How a small helical binder fits HPPK from Hallella: a walk through the substitutions

Target, 2-amino-4-hydroxy-6-hydroxymethyldihydropteridine pyrophosphokinase (HPPK) from Hallella, possibly one domain of it: MKESHSVILCLGSNADQEANIQQAQQLLRNEYASIDFTPSIWTEPVGVVSPPYLNCLATMSIKDSFSCLHDKTKAIERLMHSSREERKDNIVRIDIDILSFDHKHYHEDDWNRDYVKQLIEVLPAPLHLI
Starting binder, a minibinder of 86 residues: MSESLKKYQEKNGTLTIPKEEFRNLSSEDKREIIMRIYPWLKLIKEARGGKLTPKAIRVAEETLEELKKSDKEVAEEFLKLLKSLQ

Predicted structure:
Amino acid sequence: MKESHSVILCLGSNADQEANIQQAQQLLRNEYASIDFTPSIWTEPVGVVSPPYLNCLATMSIKDSFSCLHDKTKAIERLMHSSREERKDNIVRIDIDILSFDHKHYHEDDWNRDYVKQLIEVLPAPLHLI
Amino acid sequence: MSESLKKYQEKNGTLTIPKEEFRNLSSEDKREIIMRIYPWLKLIKEARGGKLTPKAIRVAEETLEELKKSDKEVAEEFLKLLKSLQ
Repeated sequence: MKESHSVILCLGSNADQEANIQQAQQLLRNEYASIDFTPSIWTEPVGVVSPPYLNCLATMSIKDSFSCLHDKTKAIERLMHSSREERKDNIVRIDIDILSFDHKHYHEDDWNRDYVKQLIEVLPAPLHLI
Repeated sequence: MSESLKKYQEKNGTLTIPKEEFRNLSSEDKREIIMRIYPWLKLIKEARGGKLTPKAIRVAEETLEELKKSDKEVAEEFLKLLKSLQ
């Protein structure tokens, strides 16, 4: 029996940032109905000179394997024309990273950054009773 | 997510549900909701060195209270999840 996997993604864009984040969010919602996103925040690039990034996190519970999820995130990046050529110029239309899968951390340097901790704390609550 | 829950979903993904309508949800829908709350609580706890925020505590407590009023079995399931957070 397939178990659900707990996932955290990090989305980032430093070109047409709001439009590209919105498009990536929509494509991810089409693939994973359980996905929730944080509000987006602006961040400064680290170690390189580039336009500022817009970042958000996503959380979801999915039945896809890690490799299936990874393939889908890379397919979305390709669909959105995020290319290696532009990355040589420090331009990233969209970057979708798996930060956590079943509580195993990936991209550990990102986990230590203040903006990731900030985004986790502002995740929208799943339920609001009125 | 089931069709019955989609009508409550805000743009940011939050399910905003009047308490009376929450009580009347099926057990299956209530289970889907607690399985969305539990990972969110775990993430907050991991980010804050083992601590929950006042908001997270309030959401957990209000949800449990309404479950106890309407579905004891799902309330017990949620309580077990909450206890596993320590």

We begin with the site. HPPK is an enzyme of folate biosynthesis, and the surface we care about centers on its strand from Leu127 to Ile130. Leading into that strand is a loop, Leu123 to Pro126. Around them lie Ser6, Val7, Ile8 and Ser100 on neighboring strands, His103 and His105 in a loop, the helix residues Ile120 and Glu121, and a second loop from Ala33 to Asp36. It is a largely greasy surface with polar spots at the serines and histidines.

The starting binder lays its own short strand, Leu15 to Ile17, along the target strand, with backbone hydrogen bonds from Leu15 to Pro126 and His128 and from Ile17 to His128 and Ile130. Its third helix, carrying Ile37, Trp40, Leu43 and Glu46, covers the loop and the ground beyond it. Its fourth helix reaches Leu127 and Leu129.

Every structure here is a computer model, and every verdict on binding is likewise computed, not measured at the bench. In each trial we compare a variant with the parent sequence, meaning the best design so far.

Q: Trial 1. If we make E46M and A47L together, side by side on the binder's third helix, do we lose predicted affinity?
A: No, predicted affinity is kept, and the parent sequence stays as it is. Glu46 gives up a hydrogen bond to the target's His103, and Met46 rests against Ile8 instead. Leu47 keeps Ala47's contact with Ile120 and adds Ile8 and Val116. Perhaps the added greasy contact offsets the lost polar one, but with two substitutions at once we can't assign shares.

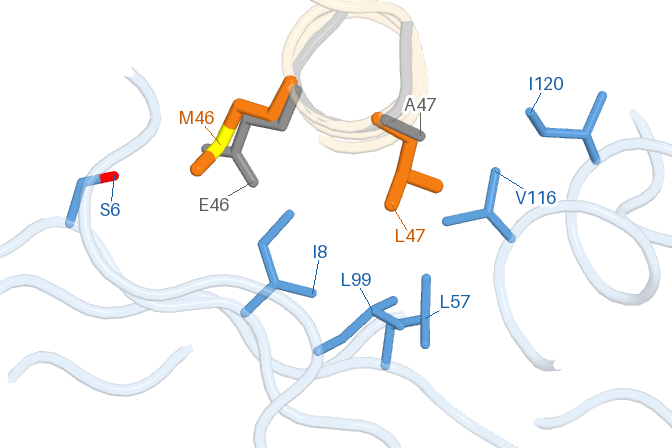
E46M and A47L, with the old side chains in gray, the new ones in orange and target residues including Ile8, Val116 and Ile120 in blue. Throughout, dashed lines are the polar contacts of just the one model drawn; some don't hold up in repeat predictions, and the text doesn't count them.

Q: Trial 2. Classify the effect of E46H, on the third helix, on predicted interface affinity: enhancing, neutral, or detrimental?
A: Neutral, by prediction, so the parent sequence is unchanged. Glu46 hydrogen-bonds to His103 of the target. His46 loses that bond and settles against His105 and Trp111. One plausible reading is that the new ring contacts make up for the missing hydrogen bond. In this version of the binder, then, position 46 seems tolerant.

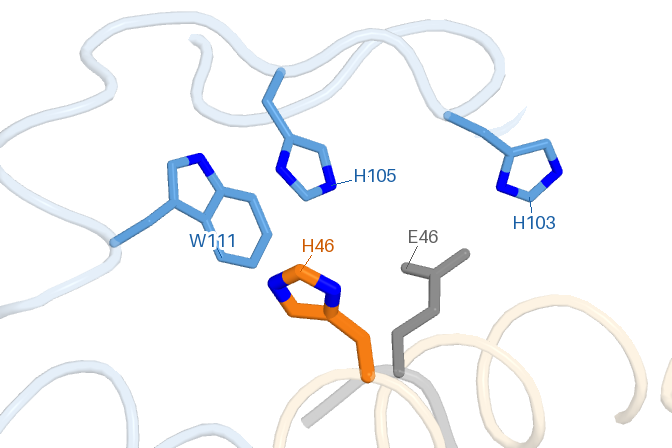
E46H, drawn with target residues His103, His105 and Trp111.

Q: Trial 3. Is there any predicted binding penalty from E62M, on the fourth helix?
A: None; the model predicts a bonus, and E62M joins the parent sequence. Glu62 only grazes the target's Leu129, whereas Met62 lies firmly against it. The likely reason is simple polarity: a charged side chain gains little beside a leucine, while a long, nonpolar one suits it.

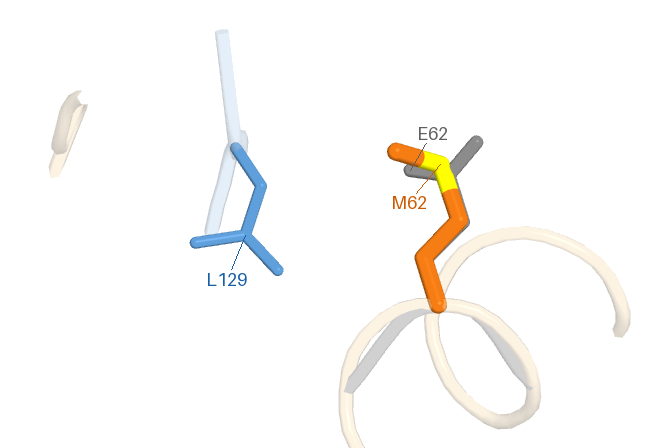
E62M, drawn with target residue Leu129.

Q: Trial 4. I'm curious, and would appreciate your insight, about whether T16I, on the pairing strand, together with I37V, on the third helix, leaves the target bound more firmly in the model than the parent sequence does.
A: No, just as firmly, by prediction, and neither substitution is carried forward. Ile16 keeps Thr16's contact with Ile130 but loses the one with His128. Val37 touches Pro126 and Leu127, exactly as Ile37 does. Elsewhere, Trp40 drops its hydrogen bond to the backbone of Leu123, while Lys19 and Ile44 pick up contacts with Ile130 and Ile120. Small gains and losses may cancel here, but the pair hides what either substitution does alone.

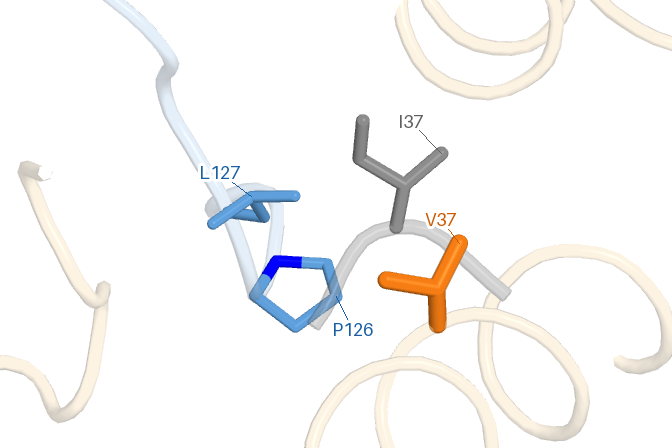
I37V, drawn with target residues Pro126 and Leu127.

Q: Trial 5. If we make N12H, in the loop before the strand, and L43Y, on the third helix, do we lose predicted affinity?
A: No, we gain it, according to the prediction, and both substitutions enter the parent sequence. Asn12 leans on Pro124; His12 is only loosely near Asp36. The larger change is at position 43. Leu43 sits against Ile8 and Trp111, while Tyr43 keeps both, adds Ser100 and His103, and forms hydrogen bonds with Ser6 and Ser100. A side chain that is both aromatic and polar plausibly suits a patch that mixes greasy residues with serines. Still, the two substitutions arrive together, so neither can claim the gain.

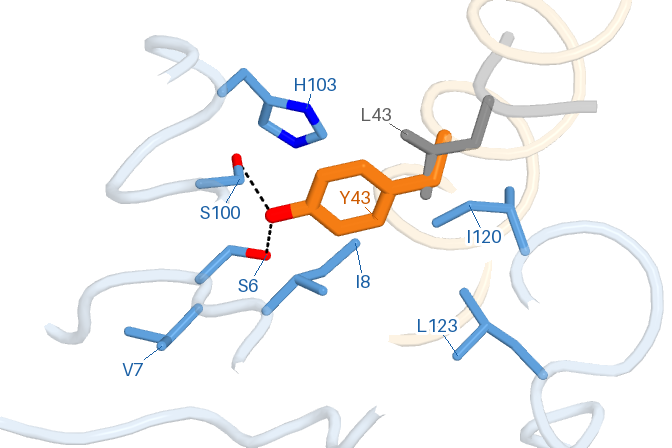
L43Y, drawn with target residues including Ser6, Ile8, Ser100 and His103.

Q: Trial 6. Classify the effect of Y43F, which removes only the hydroxyl of Tyr43, on predicted interface affinity: enhancing, neutral, or detrimental?
A: Detrimental, and by a large margin in the prediction, so Tyr43 stays. Tyr43 hydrogen-bonds to Ser6 and Ser100 on the target. Phenylalanine has no hydroxyl and cannot make those bonds, which may be the cost. The model does not settle on a trustworthy placement for this variant, so we cannot say what Phe43 touches instead.

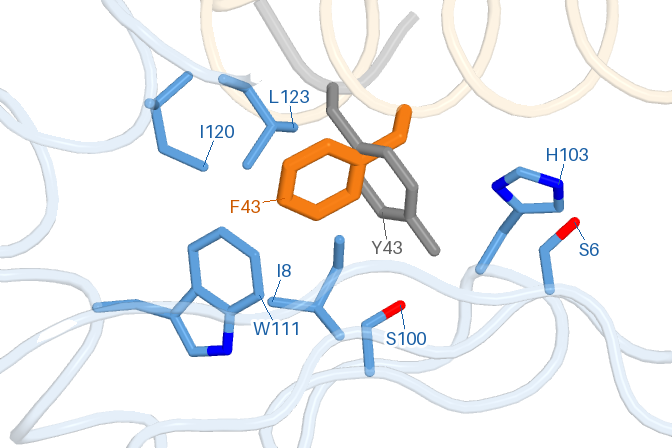
Y43F, drawn with target residues including Ser6, Ile8, Ser100 and His103.

Q: Trial 7. Is there any predicted binding penalty from T14S, in the loop just ahead of the pairing strand?
A: None; it's a predicted bonus, and Ser14 is carried forward. On paper this looks like a loss. Thr14 hydrogen-bonds to the backbone of Ala125 and rests on that residue, whereas Ser14 is only in light contact with Asp36, Ala125 and Pro126. Nearby, Pro39 gains a contact with Ser6, while Glu46 loses a hydrogen bond to His105. Serine is the smaller residue, and perhaps the loop simply sits better with less bulk, but the contacts alone don't account for the gain.

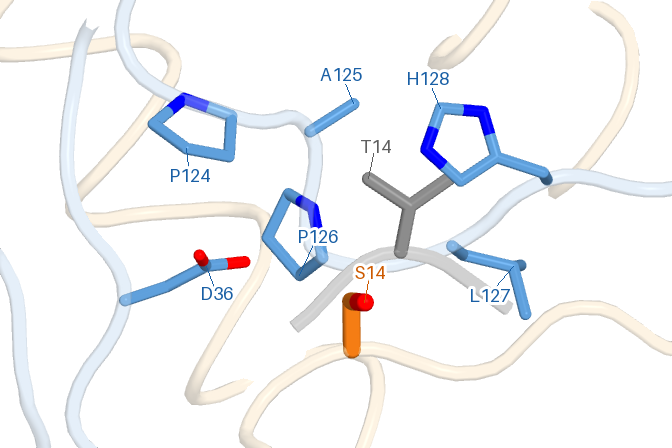
T14S, drawn with target residues including Asp36, Ala125 and Pro126.

Q: Trial 8. I'm curious, and would appreciate your insight, about whether I37V, now on its own, leaves the target bound more firmly in the model than the parent sequence does.
A: Yes, more firmly, by prediction, and Val37 joins the parent sequence. Both side chains touch the same target residues, Pro126 and Leu127. The one recorded difference lies elsewhere: Gly13 gains a backbone-to-backbone hydrogen bond with Ile35 of the target. Valine is slightly smaller, which may ease the fit. Recall that the same substitution, paired with T16I in an earlier parent, brings no change; whether the partner or the background matters is left open.

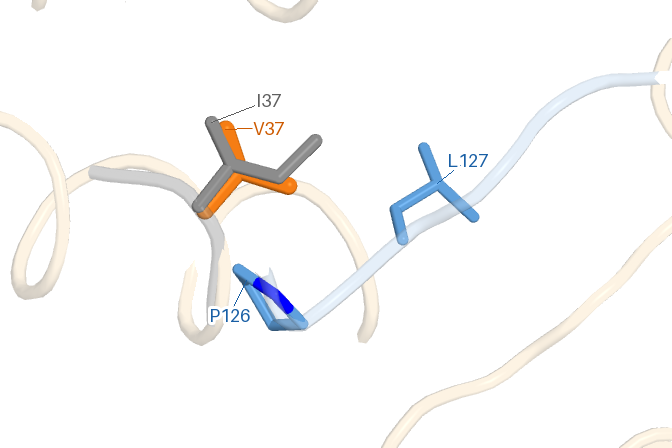
I37V, drawn with target residues Pro126 and Leu127.

Q: Trial 9. If we make S14T, in the loop, E28S, on the third helix, and Q86N, at the tail end, do we lose predicted affinity?
A: Yes, predicted affinity falls, and steeply, so the parent sequence stands. Thr14 recovers the hydrogen bond to the backbone of Ala125 and touches Leu127, but gives up Ser14's contact with Pro126. Gln9 loses its hydrogen bond to the backbone of Ala33, and Ile17 its contact with Leu127. Position 28 merely brushes the target's Met1 before the change and makes no lasting contact after it; position 86 has none either way. The extra bulk of threonine is a reasonable suspect, though three substitutions together prove nothing about one.

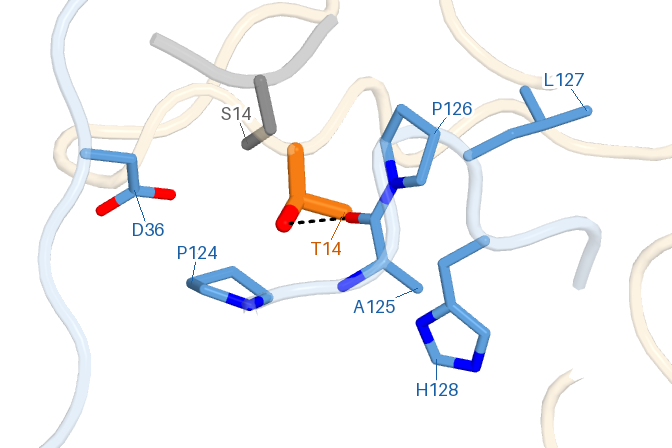
S14T, drawn with target residues including Ala125, Pro126 and Leu127.

Q: Trial 10. Classify the effect of Y43F, tried again now that Ser14 and Val37 are in place, on predicted interface affinity: enhancing, neutral, or detrimental?
A: Detrimental, again by a large margin in the prediction, and Tyr43 remains. In this parent, Tyr43 hydrogen-bonds to the side chains of Ser6 and Ser100 and also to the backbone of Ser6, while resting on Ile8, Ser100, His103 and Leu123. Phenylalanine cannot replace the hydroxyl's bonds, the same inference as before. Once more the model gives no dependable placement for the variant, so its own contacts stay unknown.

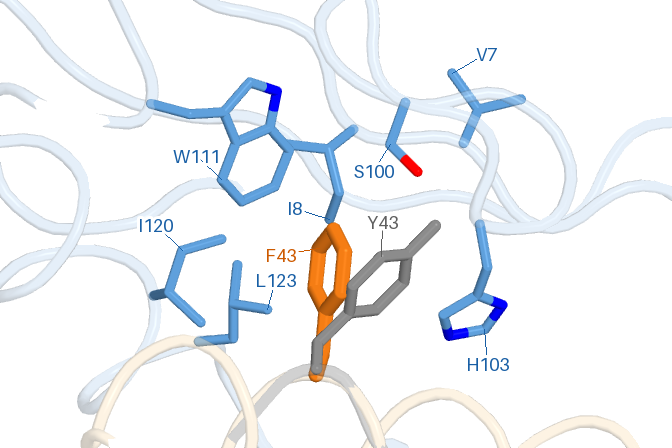
Y43F, with the variant laid onto the earlier design's pose and target residues including Ile8, Ser100, His103 and Leu123.

Q: Trial 11. Is there any predicted binding penalty from E28S, M35Q and Y43F, all on the third helix?
A: Yes, a predicted penalty, and a large one; nothing is carried forward. This time we can see Phe43. It rests on Ile8, Ser100, Trp111 and Ile120, but the tyrosine's hydrogen bonds to Ser6 and Ser100 are gone. Trp40 loses its bond to the backbone of Leu123, and Gln9 and Gly13 lose theirs to the loop at Ala33 and Ile35. Positions 28 and 35 have little or no contact to lose. The missing hydroxyl may again be costly, though the trial doesn't isolate it.

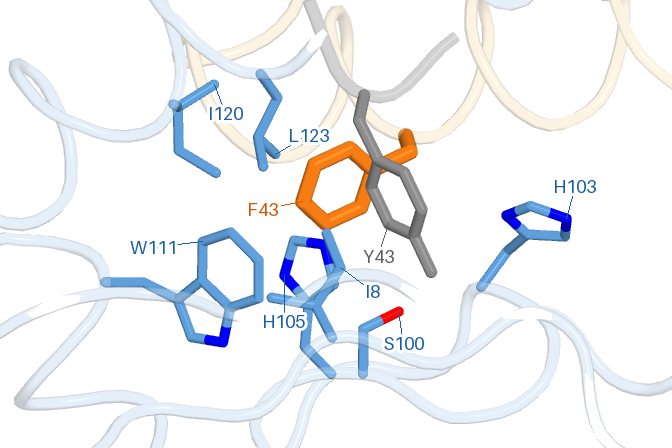
Y43F, drawn with target residues including Ile8, Ser100, Trp111 and Ile120.

Q: Trial 12. I'm curious, and would appreciate your insight, about whether E21D, on the second helix, leaves the target bound more firmly in the model than the parent sequence does.
A: No, just as firmly, by prediction, and the parent sequence keeps Glu21. Neither Glu21 nor Asp21 has a lasting contact with the target. The charge is the same and the side chain only a little shorter, so a flat result is what we would expect from a residue away from the interface.

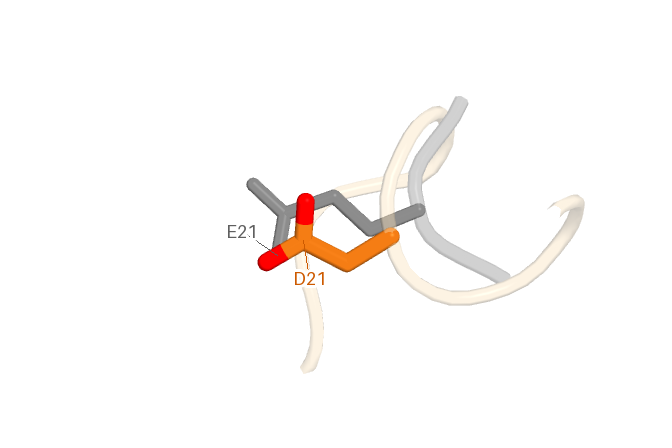
E21D, at a position where no target residue is close enough to be drawn.

Q: Trial 13. If we make S14T alone, do we lose predicted affinity?
A: Yes, predicted affinity falls sharply, and Ser14 stays. Here is the loop substitution without companions. Thr14 regains its hydrogen bond to the backbone of Ala125 but leaves Pro126. Around it, Gln9 loses its bond to the backbone of Ala33, His12 its contact with Asp36, and Gly13 its backbone bond with Ile35. The added methyl group may crowd this loop, so that one hydrogen bond gained is poor payment for several neighboring contacts lost.

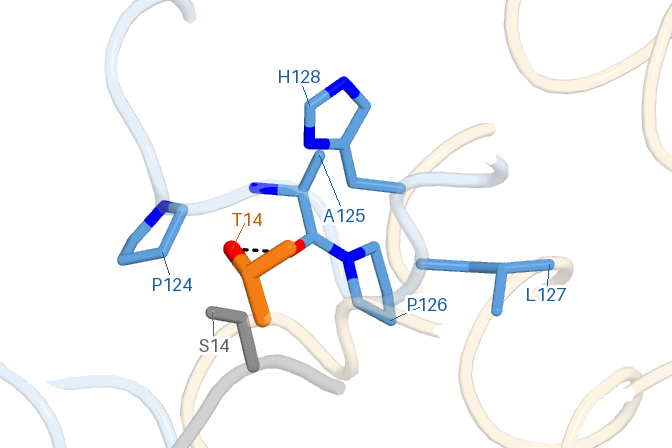
S14T, with the old binder laid onto the new pose and target residues including Ala125, Pro126 and Leu127.

Q: Trial 14. Classify the effect of Y43I, on the third helix, on predicted interface affinity: enhancing, neutral, or detrimental?
A: Detrimental, by a large margin in the prediction, so the parent sequence is kept. Ile43 holds on to Ile8 and His103 but loses contact with Ser100 and Leu123, along with every hydrogen bond to Ser6 and Ser100. Isoleucine is greasy enough for Ile8, but it has neither an aromatic ring nor a polar group, which probably leaves much of this patch unsatisfied. Gln9, Gly13 and Val37 also lose contacts.

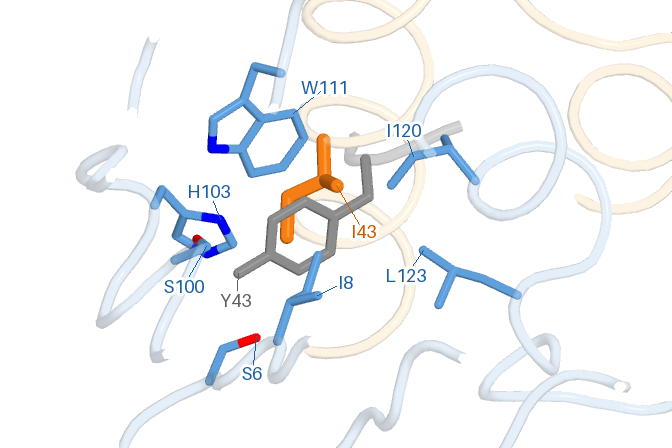
Y43I, drawn with target residues including Ser6, Ile8, Ser100 and His103.

Q: Trial 15. Is there any predicted binding penalty from Y43F and K45A, on the third helix, combined with M62L, on the fourth?
A: None; it's a predicted bonus, and all three are carried forward. Phe43 loses the tyrosine's hydrogen bonds but touches Ser6, Ile8, His103 and Leu123. Leu62 keeps Met62's contact with Leu129, and position 45 has no lasting contact before or after. Lys19 gains contacts with Leu129 and Ile130, and Glu46 a hydrogen bond to His103. Since Y43F alone does badly twice, its companions may matter, but the contacts don't show how, and the trial cannot say which one.

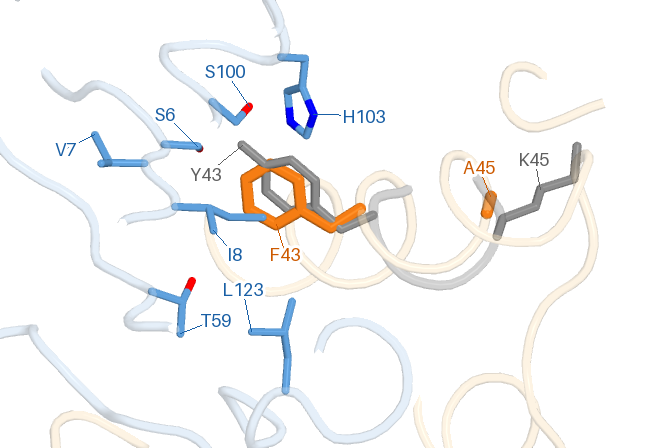
Y43F and K45A, drawn with target residues including Ser6, Ile8, His103 and Leu123.

Q: Trial 16. I'm curious, and would appreciate your insight, about whether E46A, on the third helix, leaves the target bound more firmly in the model than the parent sequence does.
A: No, far less firmly, by prediction, and Glu46 stays. In this parent, Glu46 hydrogen-bonds to both His103 and His105. Ala46 makes neither bond and touches only Trp111. Phe43 shifts too, leaving Ser6 and His103 for Trp111 and Ile120, and Trp40 loses its bond to the backbone of Leu123. Alanine is probably too short and too nonpolar to serve the two histidines. The earlier methionine and histidine variants, which hold steady, bring larger side chains and belong to a different parent.

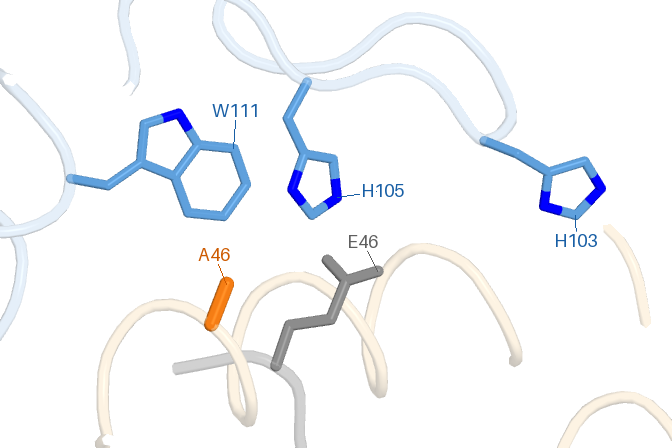
E46A, drawn with target residues His103, His105 and Trp111.

Q: Trial 17. If we make R36Y, on the third helix, do we lose predicted affinity?
A: Yes, predicted affinity falls, and by a lot, so Arg36 stays. The position itself explains little: Arg36 only skims Ser34 and Pro126, and Tyr36 only skims Ser61 and Pro126. The visible losses are next door, where Val37 leaves Pro126 and Glu46 loses its hydrogen bond to His103. A bulky ring at the edge may disturb its neighbors, but that is a tentative reading.

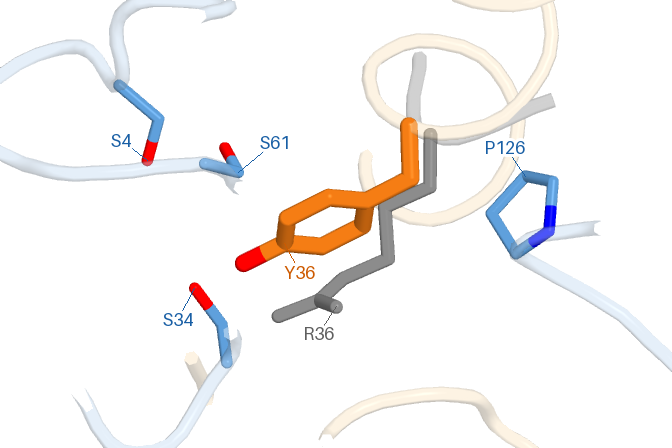
R36Y, drawn with target residues Ser4, Ser34, Ser61 and Pro126.

Q: Trial 18. Classify the joint effect of I33L, W40T and F43L, all on the third helix, on predicted interface affinity: enhancing, neutral, or detrimental?
A: Detrimental, by a large margin in the prediction, and the parent sequence stands. Trp40 hydrogen-bonds to the backbone of Leu123 and Pro124 and covers the loop from Leu123 to Pro126; Thr40 keeps only Pro126. Leu33 loses Ile33's contact with Leu127. Leu43 still reaches Ser6, Ile8 and His103, but not Leu123. Trading a large aromatic residue for a small one is the most conspicuous loss, yet the three substitutions can't be separated.

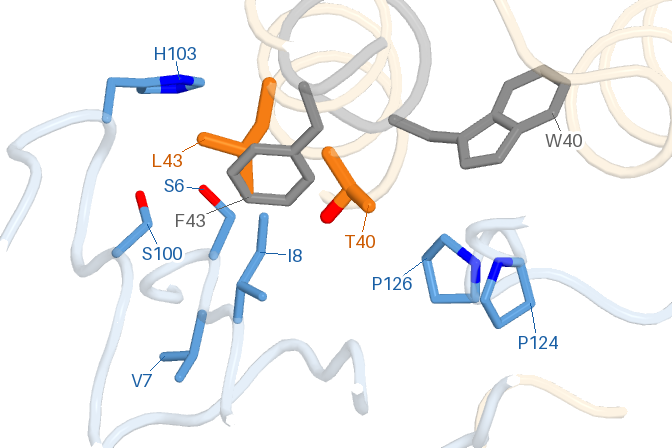
F43L and W40T, drawn with target residues including Ser6, Ile8, His103, Pro124 and Pro126.

The best design is therefore the parent sequence formed in trial 15. It differs from the starting binder by N12H, T14S, I37V, L43F, K45A and E62L, and it is predicted to bind far better than that start. Whether it binds in reality is unknown.

Best design: MSESLKKYQEKHGSLTIPKEEFRNLSSEDKREIIMRVYPWLKFIAEARGGKLTPKAIRVAELTLEELKKSDKEVAEEFLKLLKSLQ

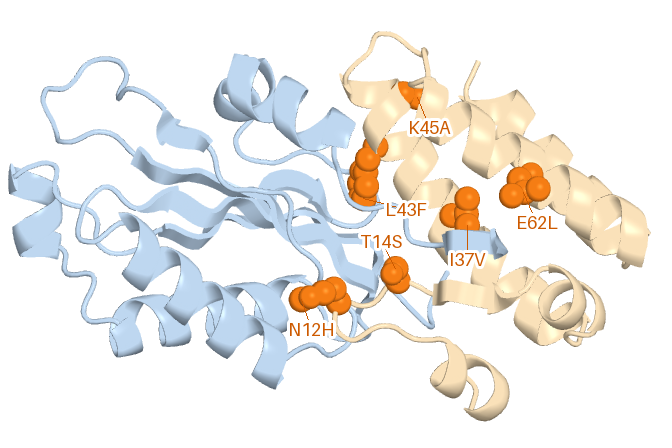
The whole final complex, with the target in pale blue, the binder in pale orange, and the side chains that differ from the start as orange spheres.

What, then, does this target want from a binder? The predictions favor a strand, Leu15 to Ile17, paired with the target strand through Ile130, and a third helix laid over the Leu123 to Pro126 loop. On that helix, position 40 appears to want a large aromatic residue, though tryptophan's loss is tested only in company. Position 43 favors an aromatic side chain over isoleucine. Tyrosine offers hydrogen bonds to the serines; phenylalanine does well only alongside K45A and M62L. Position 46 favors glutamate facing the two histidines, at least in the later parent, where alanine does badly. Position 37 favors a modest greasy residue such as valine.

Elsewhere, position 14 favors serine over threonine, the clearest lesson in the loop, since the reversal fails even alone. Position 62 favors a nonpolar side chain against Leu129. In the final model His12 hydrogen-bonds to Arg29 and rests on Asp36, but its own value is never isolated.

The predictions advise against extra bulk at position 14, tyrosine at position 36, and a small nonpolar residue at position 46. They also carry a caution: one more hydrogen bond does not guarantee a better design, and a substitution that fails alone may succeed in other company.